The starting design is a 117-residue nanobody directed at the phosphate regulon response regulator PhoB from Thermosporothrix. Its three CDR loops rest on a patch of helices and an adjoining loop, where hydrophobic side chains are bordered by acidic ones. All structures and binding outcomes described here are computed, and none has been measured.

Target sequence: MTSIRQNEEGNPKQKTVLVIEDDTCNAEMLTLMLQQETPYSVISLTEDLEPTYLIRRVREIDPALLLLDYRLPRTTGLELYDRLQAIQELQHIPTIVITAGIERDQQEELEKRKIPLIYKPFEMDDFLRSIEEIIE

Starting nanobody sequence: EVQLVESGGGLVQPGGSLRLSCVGSGRGFIFYSMGWYRQAPGQEPEFLARITGSTPTDYADSVKGRFTISRDLAKSTVYLQMDYLKPEDTAVYYCNAVGAFTYEEAWGQGTQVTVSS

Here is the predicted structure of the unmutated complex.
Amino acid sequence: MTSIRQNEEGNPKQKTVLVIEDDTCNAEMLTLMLQQETPYSVISLTEDLEPTYLIRRVREIDPALLLLDYRLPRTTGLELYDRLQAIQELQHIPTIVITAGIERDQQEELEKRKIPLIYKPFEMDDFLRSIEEIIE
Amino acid sequence: EVQLVESGGGLVQPGGSLRLSCVGSGRGFIFYSMGWYRQAPGQEPEFLARITGSTPTDYADSVKGRFTISRDLAKSTVYLQMDYLKPEDTAVYYCNAVGAFTYEEAWGQGTQVTVSS
């Protein structure tokens, strides 16, 4: 295990939340919420959501937290998570899936992997607390 | 809790222009989806325009090309520029906010627009 990267050396600083969401408006709103309500840096990916590209960006960014929409144009949040987990240096990156709804079998697959699932609508303070608990 | 105050209404002649403002306050205003509606007496509210983040996302057909929604996030203000106004545009205009992820909803008290010769 070379570098977990996310758990920074520097005193409390520039931890990054990476948002993967194909709806640019949703991505912007989530970014604004996180920027206003947390000390974290936020990067969102909304275009060219092909899995190979996404994996490269996750590696480059090395985020402290990955926020995934479950439904993506070319893949699902679960499929992307599994591909990231197949790469040893990325296995440490915590992931939360956000969704308006999913099928029961999809929910069960997330539970098996212990991936936190947040349904919309959500309470802002509960969401922010979940983020903080995972990052800090 | 988000609170909204509209202003900019008034009396205008047909063909004229007005710009409505909606000043928002409260935690999280900048990540609410904002809209404008209008209601004439005895009618159901009519959707006009919506802006999410910095992006206008929808306009009602009745106002496309004449009304423009915009937002100044730094001033916590949403605008509705109304051009080429018609008597049929006479109504009380309301600002609406919907939390993008909480789905909480807030309404302003409205501002009267009267288009008349």
């Amino acid at each position: 295990m070379t570098s977990i990267r996310q758990n920074e050396e520097g005193n409390p600083k520039q931890k990054t939340v990476l948002v993967i969401e194909d709806d640019t408006c949703n991505a912007e709103m989530l970014t604004l919420m996180l920027q206003q309500e947390t000390p974290y840096s936020v990067i969102s990916l909304t275009e060219d959501l092909e899995p190979t590209y996404l994996i490269r960006r996750v590696r480059e960014i090395d985020p402290a937290l990955l926020l995934l929409d479950y439904r993506l144009p070319r893949t699902t949040g679960l499929e992307l998570y599994d591909r990231l987990q197949a790469i040893q240096e990325l296995q440490h990156i915590p992931t939360i899936v956000i969704t308006a709804g999913i099928e029961r079998d999809q929910q069960e697959e997330l539970e098996k992997r212990k991936i936190p699932l947040i349904y919309k609508p959500f309470e802002m303070d509960d969401f922010l607390r979940s983020i903080e608990e995972i990052i800090e | 809790e988000v609170q909204l105050v509209e202003s900019g209404g008034g009396l205008v002649q047909p063909g004229g222009s007005l710009r409505l403002s909606c000043v928002g306050s409260g935690r999280g205003f900048i990540f609410y989806s904002m809209g404008w509606y209008r209601q004439a007496p005895g009618q159901e509210p009519e959707f006009l325009a919506r802006i999410t983040g910095s992006t206008p996302t929808d306009y009602a057909d009745s106002v496309k090309g004449r009304f423009t929604i915009s937002r100044d996030l730094a001033k916590s203000t949403v605008y509705l520029q109304m051009d080429y106004l018609k008597p049929e545009d006479t109504a009380v205009y309301y600002c609406n906010a919907v939390g993008a992820f909480t789905y909480e909803e807030a309404w302003g008290q409205g501002t009267q627009v009267t288009v008349s010769s």

Numbering runs sequentially along each chain, without an antibody scheme. In CDR1, Arg27 forms salt bridges with the target's Glu37 and Asp125 and lies against its Met124. Binder Ile30 meets target Gln36, while binder Phe31 spreads over Leu32, Met33, Gln36, Glu37 and Met124. In CDR2, Thr52 touches target Cys25 and Met29, and Ser54 hydrogen-bonds to target Glu28.

In CDR3, Ala100 rests on target Met29. Phe101 sits among the target's Met29, Leu30, Met33, Lys120 and Phe122, sharing a backbone hydrogen bond with the last. Binder Tyr103 lies against Lys120 and Pro121, and binder Glu104 is near the like-charged Glu123. Each new design is made from and compared with the best so far, called the reference.

The first replacement, Y32W, is predicted to weaken binding. The binder's Tyr32 only grazes target Met29, and with tryptophan there the nanobody has no reliable placement. The larger ring may be hard to accommodate, but so faint a contact explains little.

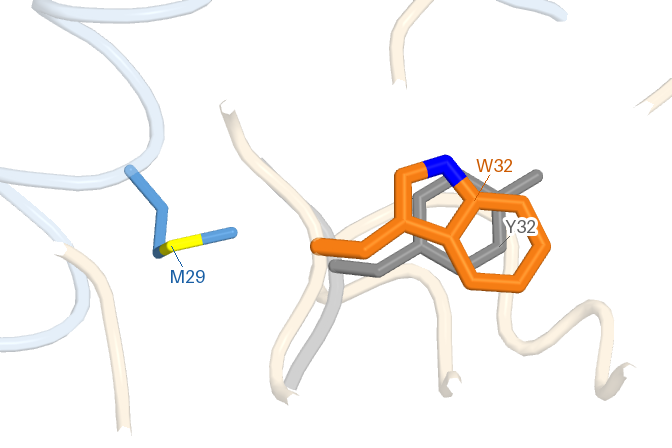
Y32W beside target Met29, with the old side chain in gray, the new one in orange and target residues in blue. Dashes in these pictures mark polar contacts in a single prediction; only those that persist from model to model count as bonds in the text.

F29A is predicted to strengthen binding greatly. Neither phenylalanine nor alanine at this CDR1 position keeps a steady contact with the target, but the neighbors change roles. Binder Ile30 gains target Met29, Leu32 and Met33, while binder Phe31 gives up Leu32, Met33 and Glu37. Removing the ring probably lets the loop settle differently, bringing isoleucine onto a hydrophobic helix face that suits it. This design becomes the reference.

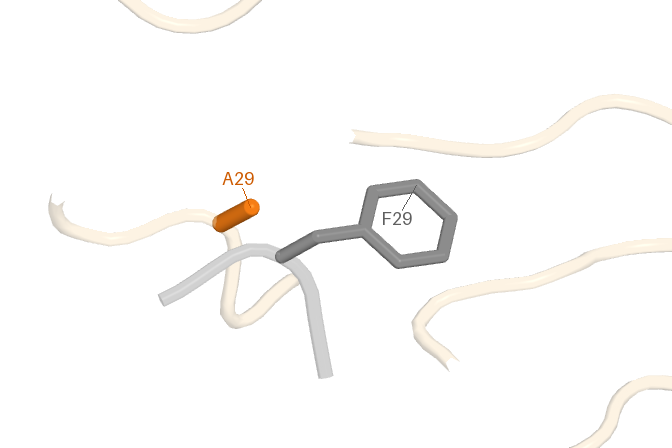
F29A, with no target residue close enough to be drawn.

Together, R27H, G53N and F101R are predicted to impair binding severely, and no dependable pose emerges. In the reference, Arg27 makes its salt bridges, Gly53 skims target Cys25 and Glu28, and Phe101 occupies a hydrophobic site. Mostly neutral histidine would be a poor partner for the acids, and arginine would bring charge among nonpolar side chains, but the effects cannot be separated.

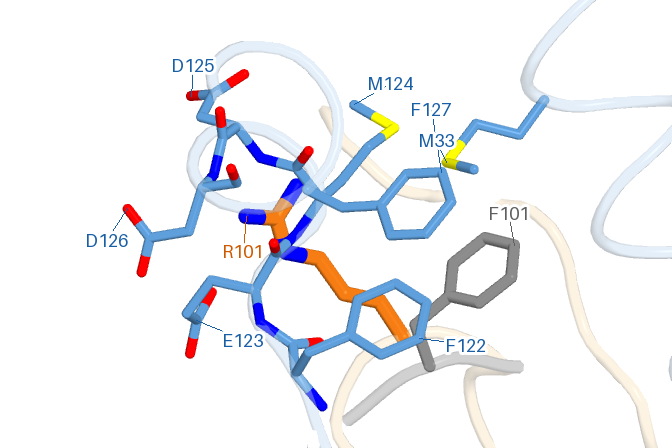
F101R laid onto the reference pose, near target Met33, Phe122, Met124 and Asp125.

A large weakening of binding is predicted for F31R. By now the binder's Phe31 only brushes target Met29, yet the arginine design cannot be placed with confidence. Direct contacts do not account for this. The ring may support the shape of CDR1, or a charge may be unwelcome so near the hydrophobic patch.

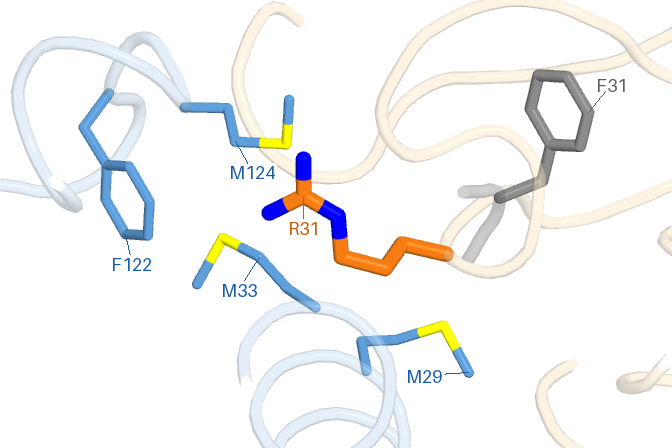
F31R laid onto the reference pose, with target Met29, Met33, Phe122 and Met124.

The combination of Y32P, T55V and T102N is predicted to impair binding greatly. In the reference, Tyr32 leans on target Cys25, Thr102 leans on target Glu123, and Thr55 has no lasting partner. With all three loops altered, there is no trustworthy pose from which to tell which replacement matters.

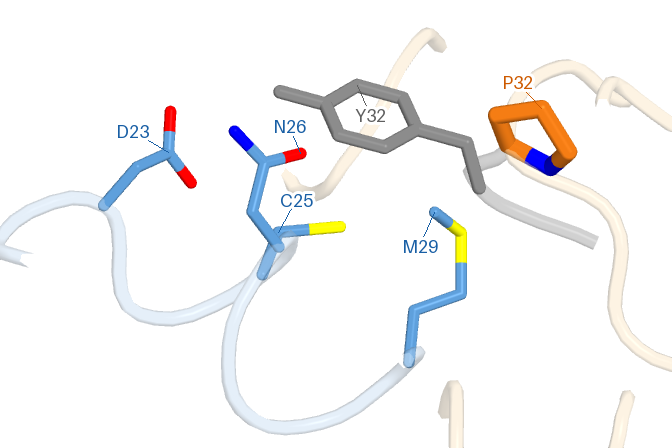
Y32P from the combined design, with target Asp23, Cys25, Asn26 and Met29.

On its own, T55V is predicted to weaken binding. This CDR2 position makes no steady target contact with either side chain, and binder Arg27 even gains packing against target Glu37. The contacts leave the loss unexplained.

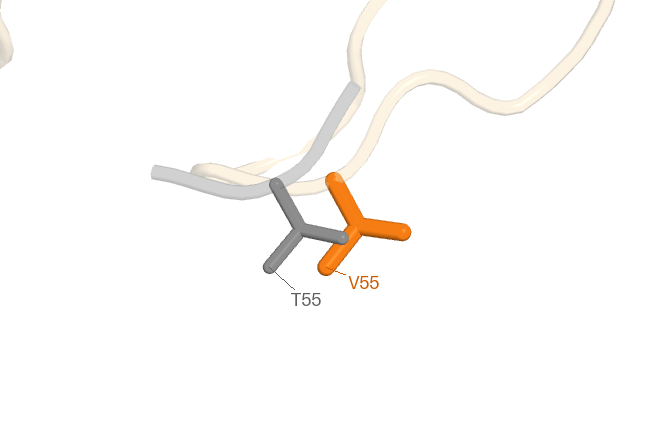
T55V, with no target residue near enough to show.

Y32P alone is also predicted to impair binding. Proline touches target Met29 where tyrosine touches Cys25. Farther away, binder Phe101 loses its backbone hydrogen bond to target Phe122, and binder Glu104 leaves the vicinity of Glu123. Proline's restricted backbone may disturb how the loops sit, with the lost bond outweighing any relief from charge repulsion.

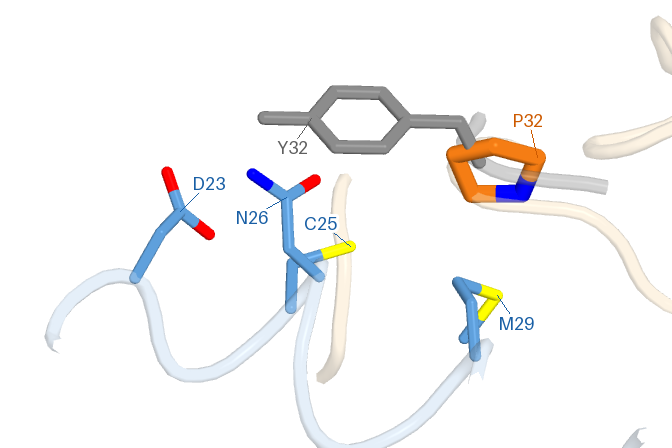
Y32P as a single replacement, with target Asp23, Cys25, Asn26 and Met29.

With F101L, binding is predicted to weaken. Leucine keeps the backbone bond and packing with target Phe122 and reaches Met124, but it lacks the ring's contacts with Met29, Leu30 and Met33. The pose shifts, and binder Ile30 loses target Leu32. Being hydrophobic is apparently insufficient here, since the site seems to need the reach and flat surface of the ring.

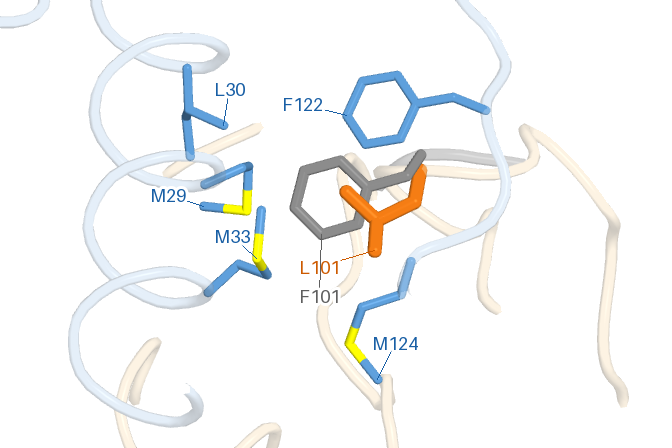
F101L among target Met29, Leu30, Met33, Phe122 and Met124.

A design carrying F31V, Y32R and Y103T is predicted to weaken binding sharply. In the reference, these three aromatic residues respectively graze target Met29, touch Cys25 and rest on Pro121. Removing all the rings at once leaves no reliable pose, and the loss cannot be assigned to any one of them.

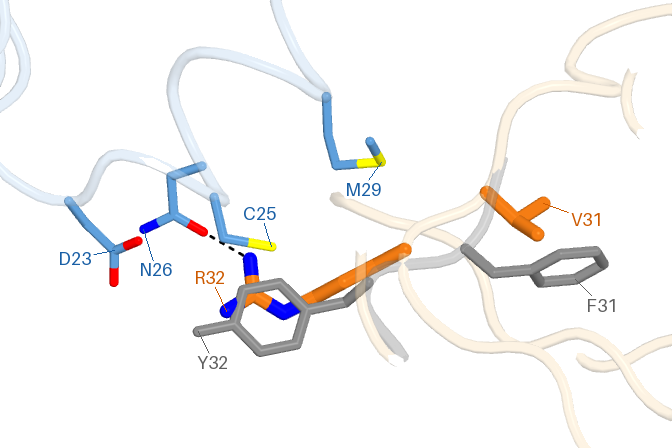
Y32R and F31V, with target Asp23, Cys25, Asn26 and Met29.

G53V is predicted to impair binding. Valine packs against target Cys25 and Met29, where glycine hardly reaches the surface, and binder Arg27 and Leu73 gain packing with Glu37 and Glu28, respectively. However, binder Tyr32 loses Cys25, Ala100 loses Met29, and the backbone bond from Phe101 moves from target Phe122 to Met124. The added bulk seems to win its contacts by displacing others, so a replacement has to be judged across the whole interface.

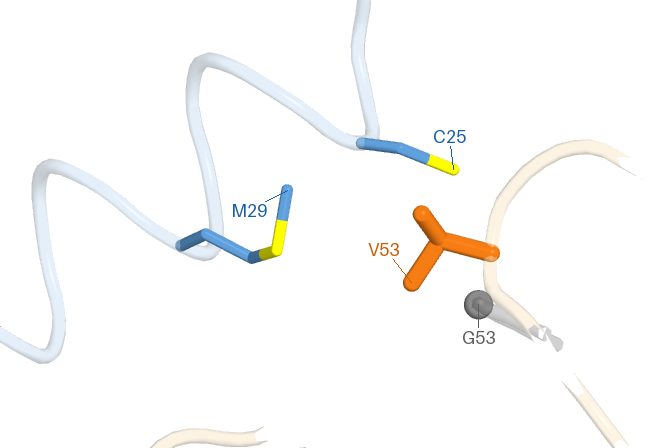
G53V beside target Cys25 and Met29, with the earlier binder laid onto the new pose.

Y32R, T55V and T102S together are predicted to improve binding. Arg32 lies against target Met29, replacing tyrosine's contact with Cys25, while Val55 still has no steady partner. Ser102 exchanges threonine's packing on target Glu123 for a backbone hydrogen bond with Phe122. Binder Arg27 gains packing with Glu37, and the framework residues Leu73 and Ala74 gain target Glu28 and Leu32, respectively. Because serine bonds through its backbone, its smaller side chain may simply ease the approach, though this comparison cannot divide the credit. All three replacements join F29A in the new reference.

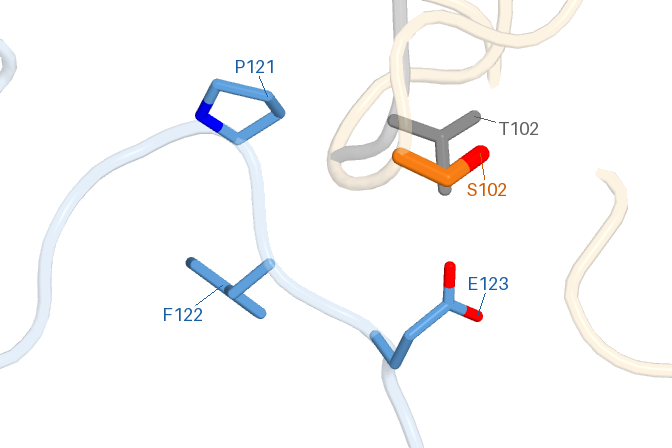
T102S alongside target Pro121, Phe122 and Glu123.

Making G28F, G53M and S54V at once is predicted to impair binding severely. The original residues scarcely touch the target, with Gly28 near its Glu37 and Met124, and Gly53 and Ser54 near its Cys25. The bulkier design finds no convincing pose. These positions may lack room, or the loops may depend on glycine's flexibility.

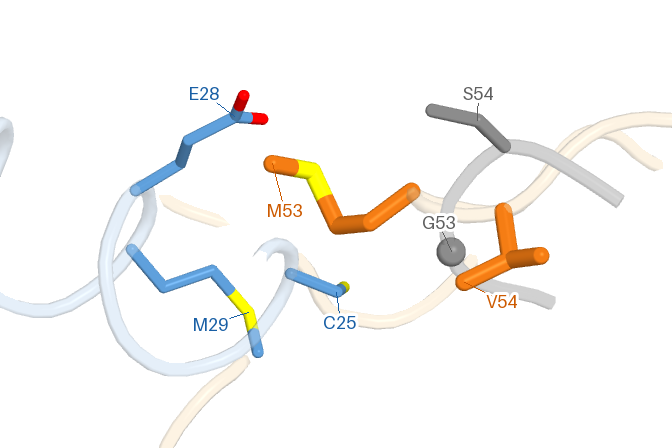
G53M and S54V, with target Cys25, Glu28 and Met29.

R32S is predicted to weaken binding. Serine barely reaches target Met29, and binder Ala74 loses target Leu32, although binder Tyr103 picks up Lys120. Arginine's long hydrocarbon stem probably supplies packing that a short side chain cannot.

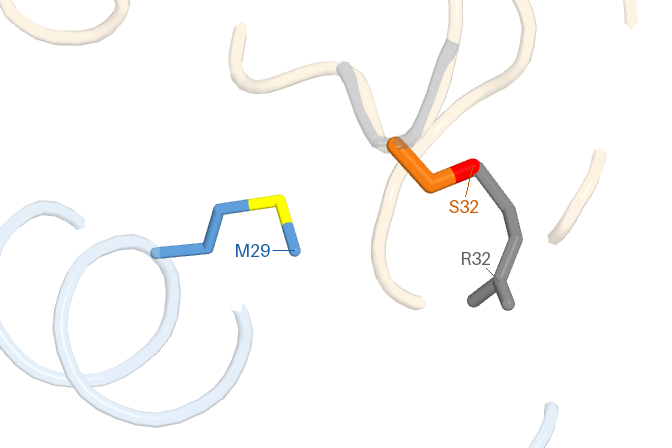
R32S next to target Met29.

For R27F, G28D and I30N, binding is predicted to weaken greatly, and the pose becomes uncertain. The design removes the charge that pairs with target Glu37 and Asp125 and introduces an acid near Glu37. It also puts a polar amide where isoleucine covers target Met29, Leu32 and Met33. Each is a plausible cause, but none is tested alone.

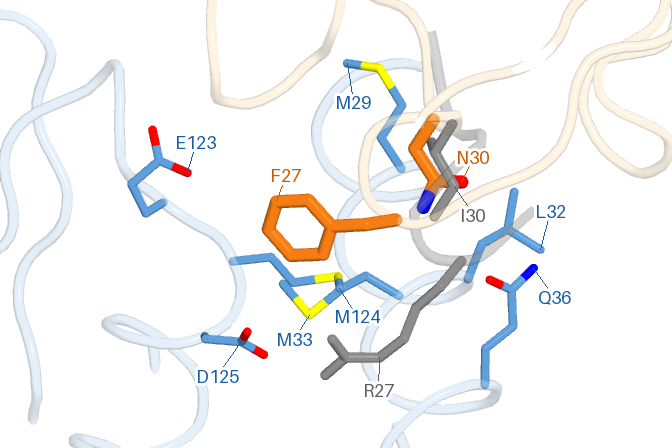
I30N and R27F laid onto the reference pose, near target Met29, Leu32, Met33, Met124 and Asp125.

G99Q is predicted to leave binding about the same. Neither glycine nor glutamine at this CDR3 position engages the target steadily, which suggests that the added side chain is tolerated without being useful. The reference keeps Gly99.

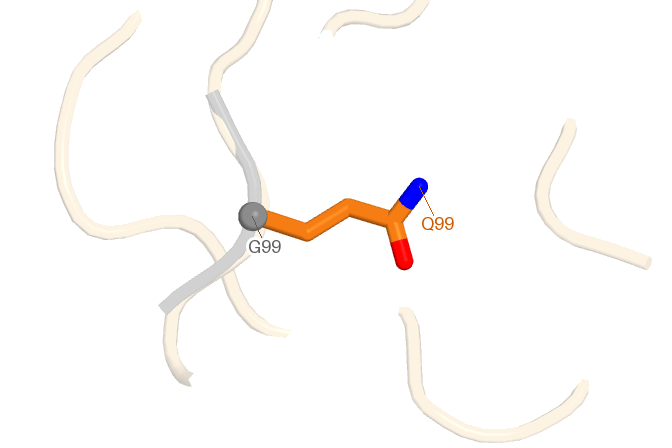
G99Q, with no target residue within drawing range.

Restoring tyrosine through R32Y is predicted to impair binding greatly. The ring only skims target Met29, and binder Ala74 again loses target Leu32. Since Val55 and Ser102 stay in place, this comparison isolates Arg32 as important in their company. Its advantage may lie in combining length with flexibility, which serine, proline and the aromatic residues do not offer. Even so, the earlier design with F31V and Y103T shows that arginine does not suffice in every setting.

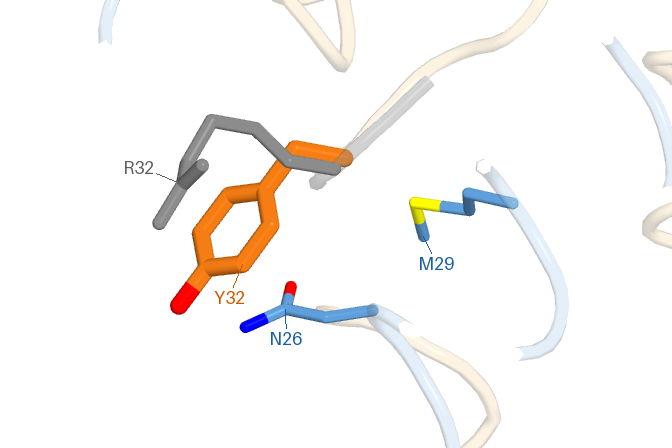
R32Y near target Asn26 and Met29.

The best design overall carries F29A, Y32R, T55V and T102S. It has a confidently modelled interface and is predicted to bind far more strongly than the starting nanobody.

Final nanobody sequence: EVQLVESGGGLVQPGGSLRLSCVGSGRGAIFRSMGWYRQAPGQEPEFLARITGSVPTDYADSVKGRFTISRDLAKSTVYLQMDYLKPEDTAVYYCNAVGAFSYEEAWGQGTQVTVSS

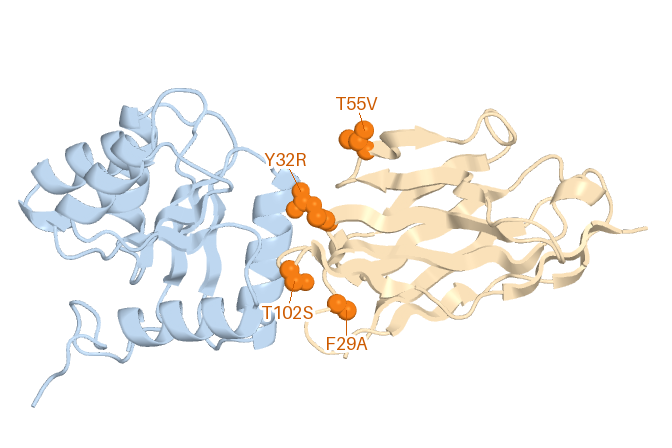
The final complex, with the target in pale blue, the binder in pale orange and the side chains that differ from the start as orange spheres.

The predictions favor a binder that covers the target's hydrophobic Met29, Leu30, Leu32 and Met33 while pairing backbone to backbone with its Phe122. On the binder, that means an aromatic ring at 101, a branched hydrophobic residue at 30, and backbone hydrogen bonds from 101 and 102. They also favor small alanine at 29 and long, flexible arginine at 32, with a positive charge retained at 27 to meet target Glu37 and Asp125. Binder Leu73, Ala74, Ala100 and Tyr103 complete the packing.

The predictions argue against a shorter or aromatic side chain at binder position 32, arginine at 31, leucine at 101 and added bulk at 53. Designs that put polar or charged residues at 30 or 101 also fare poorly, though that evidence comes only from combined replacements. Positions away from the target deserve attention too, because the largest predicted gain comes from a residue with no steady contact of its own.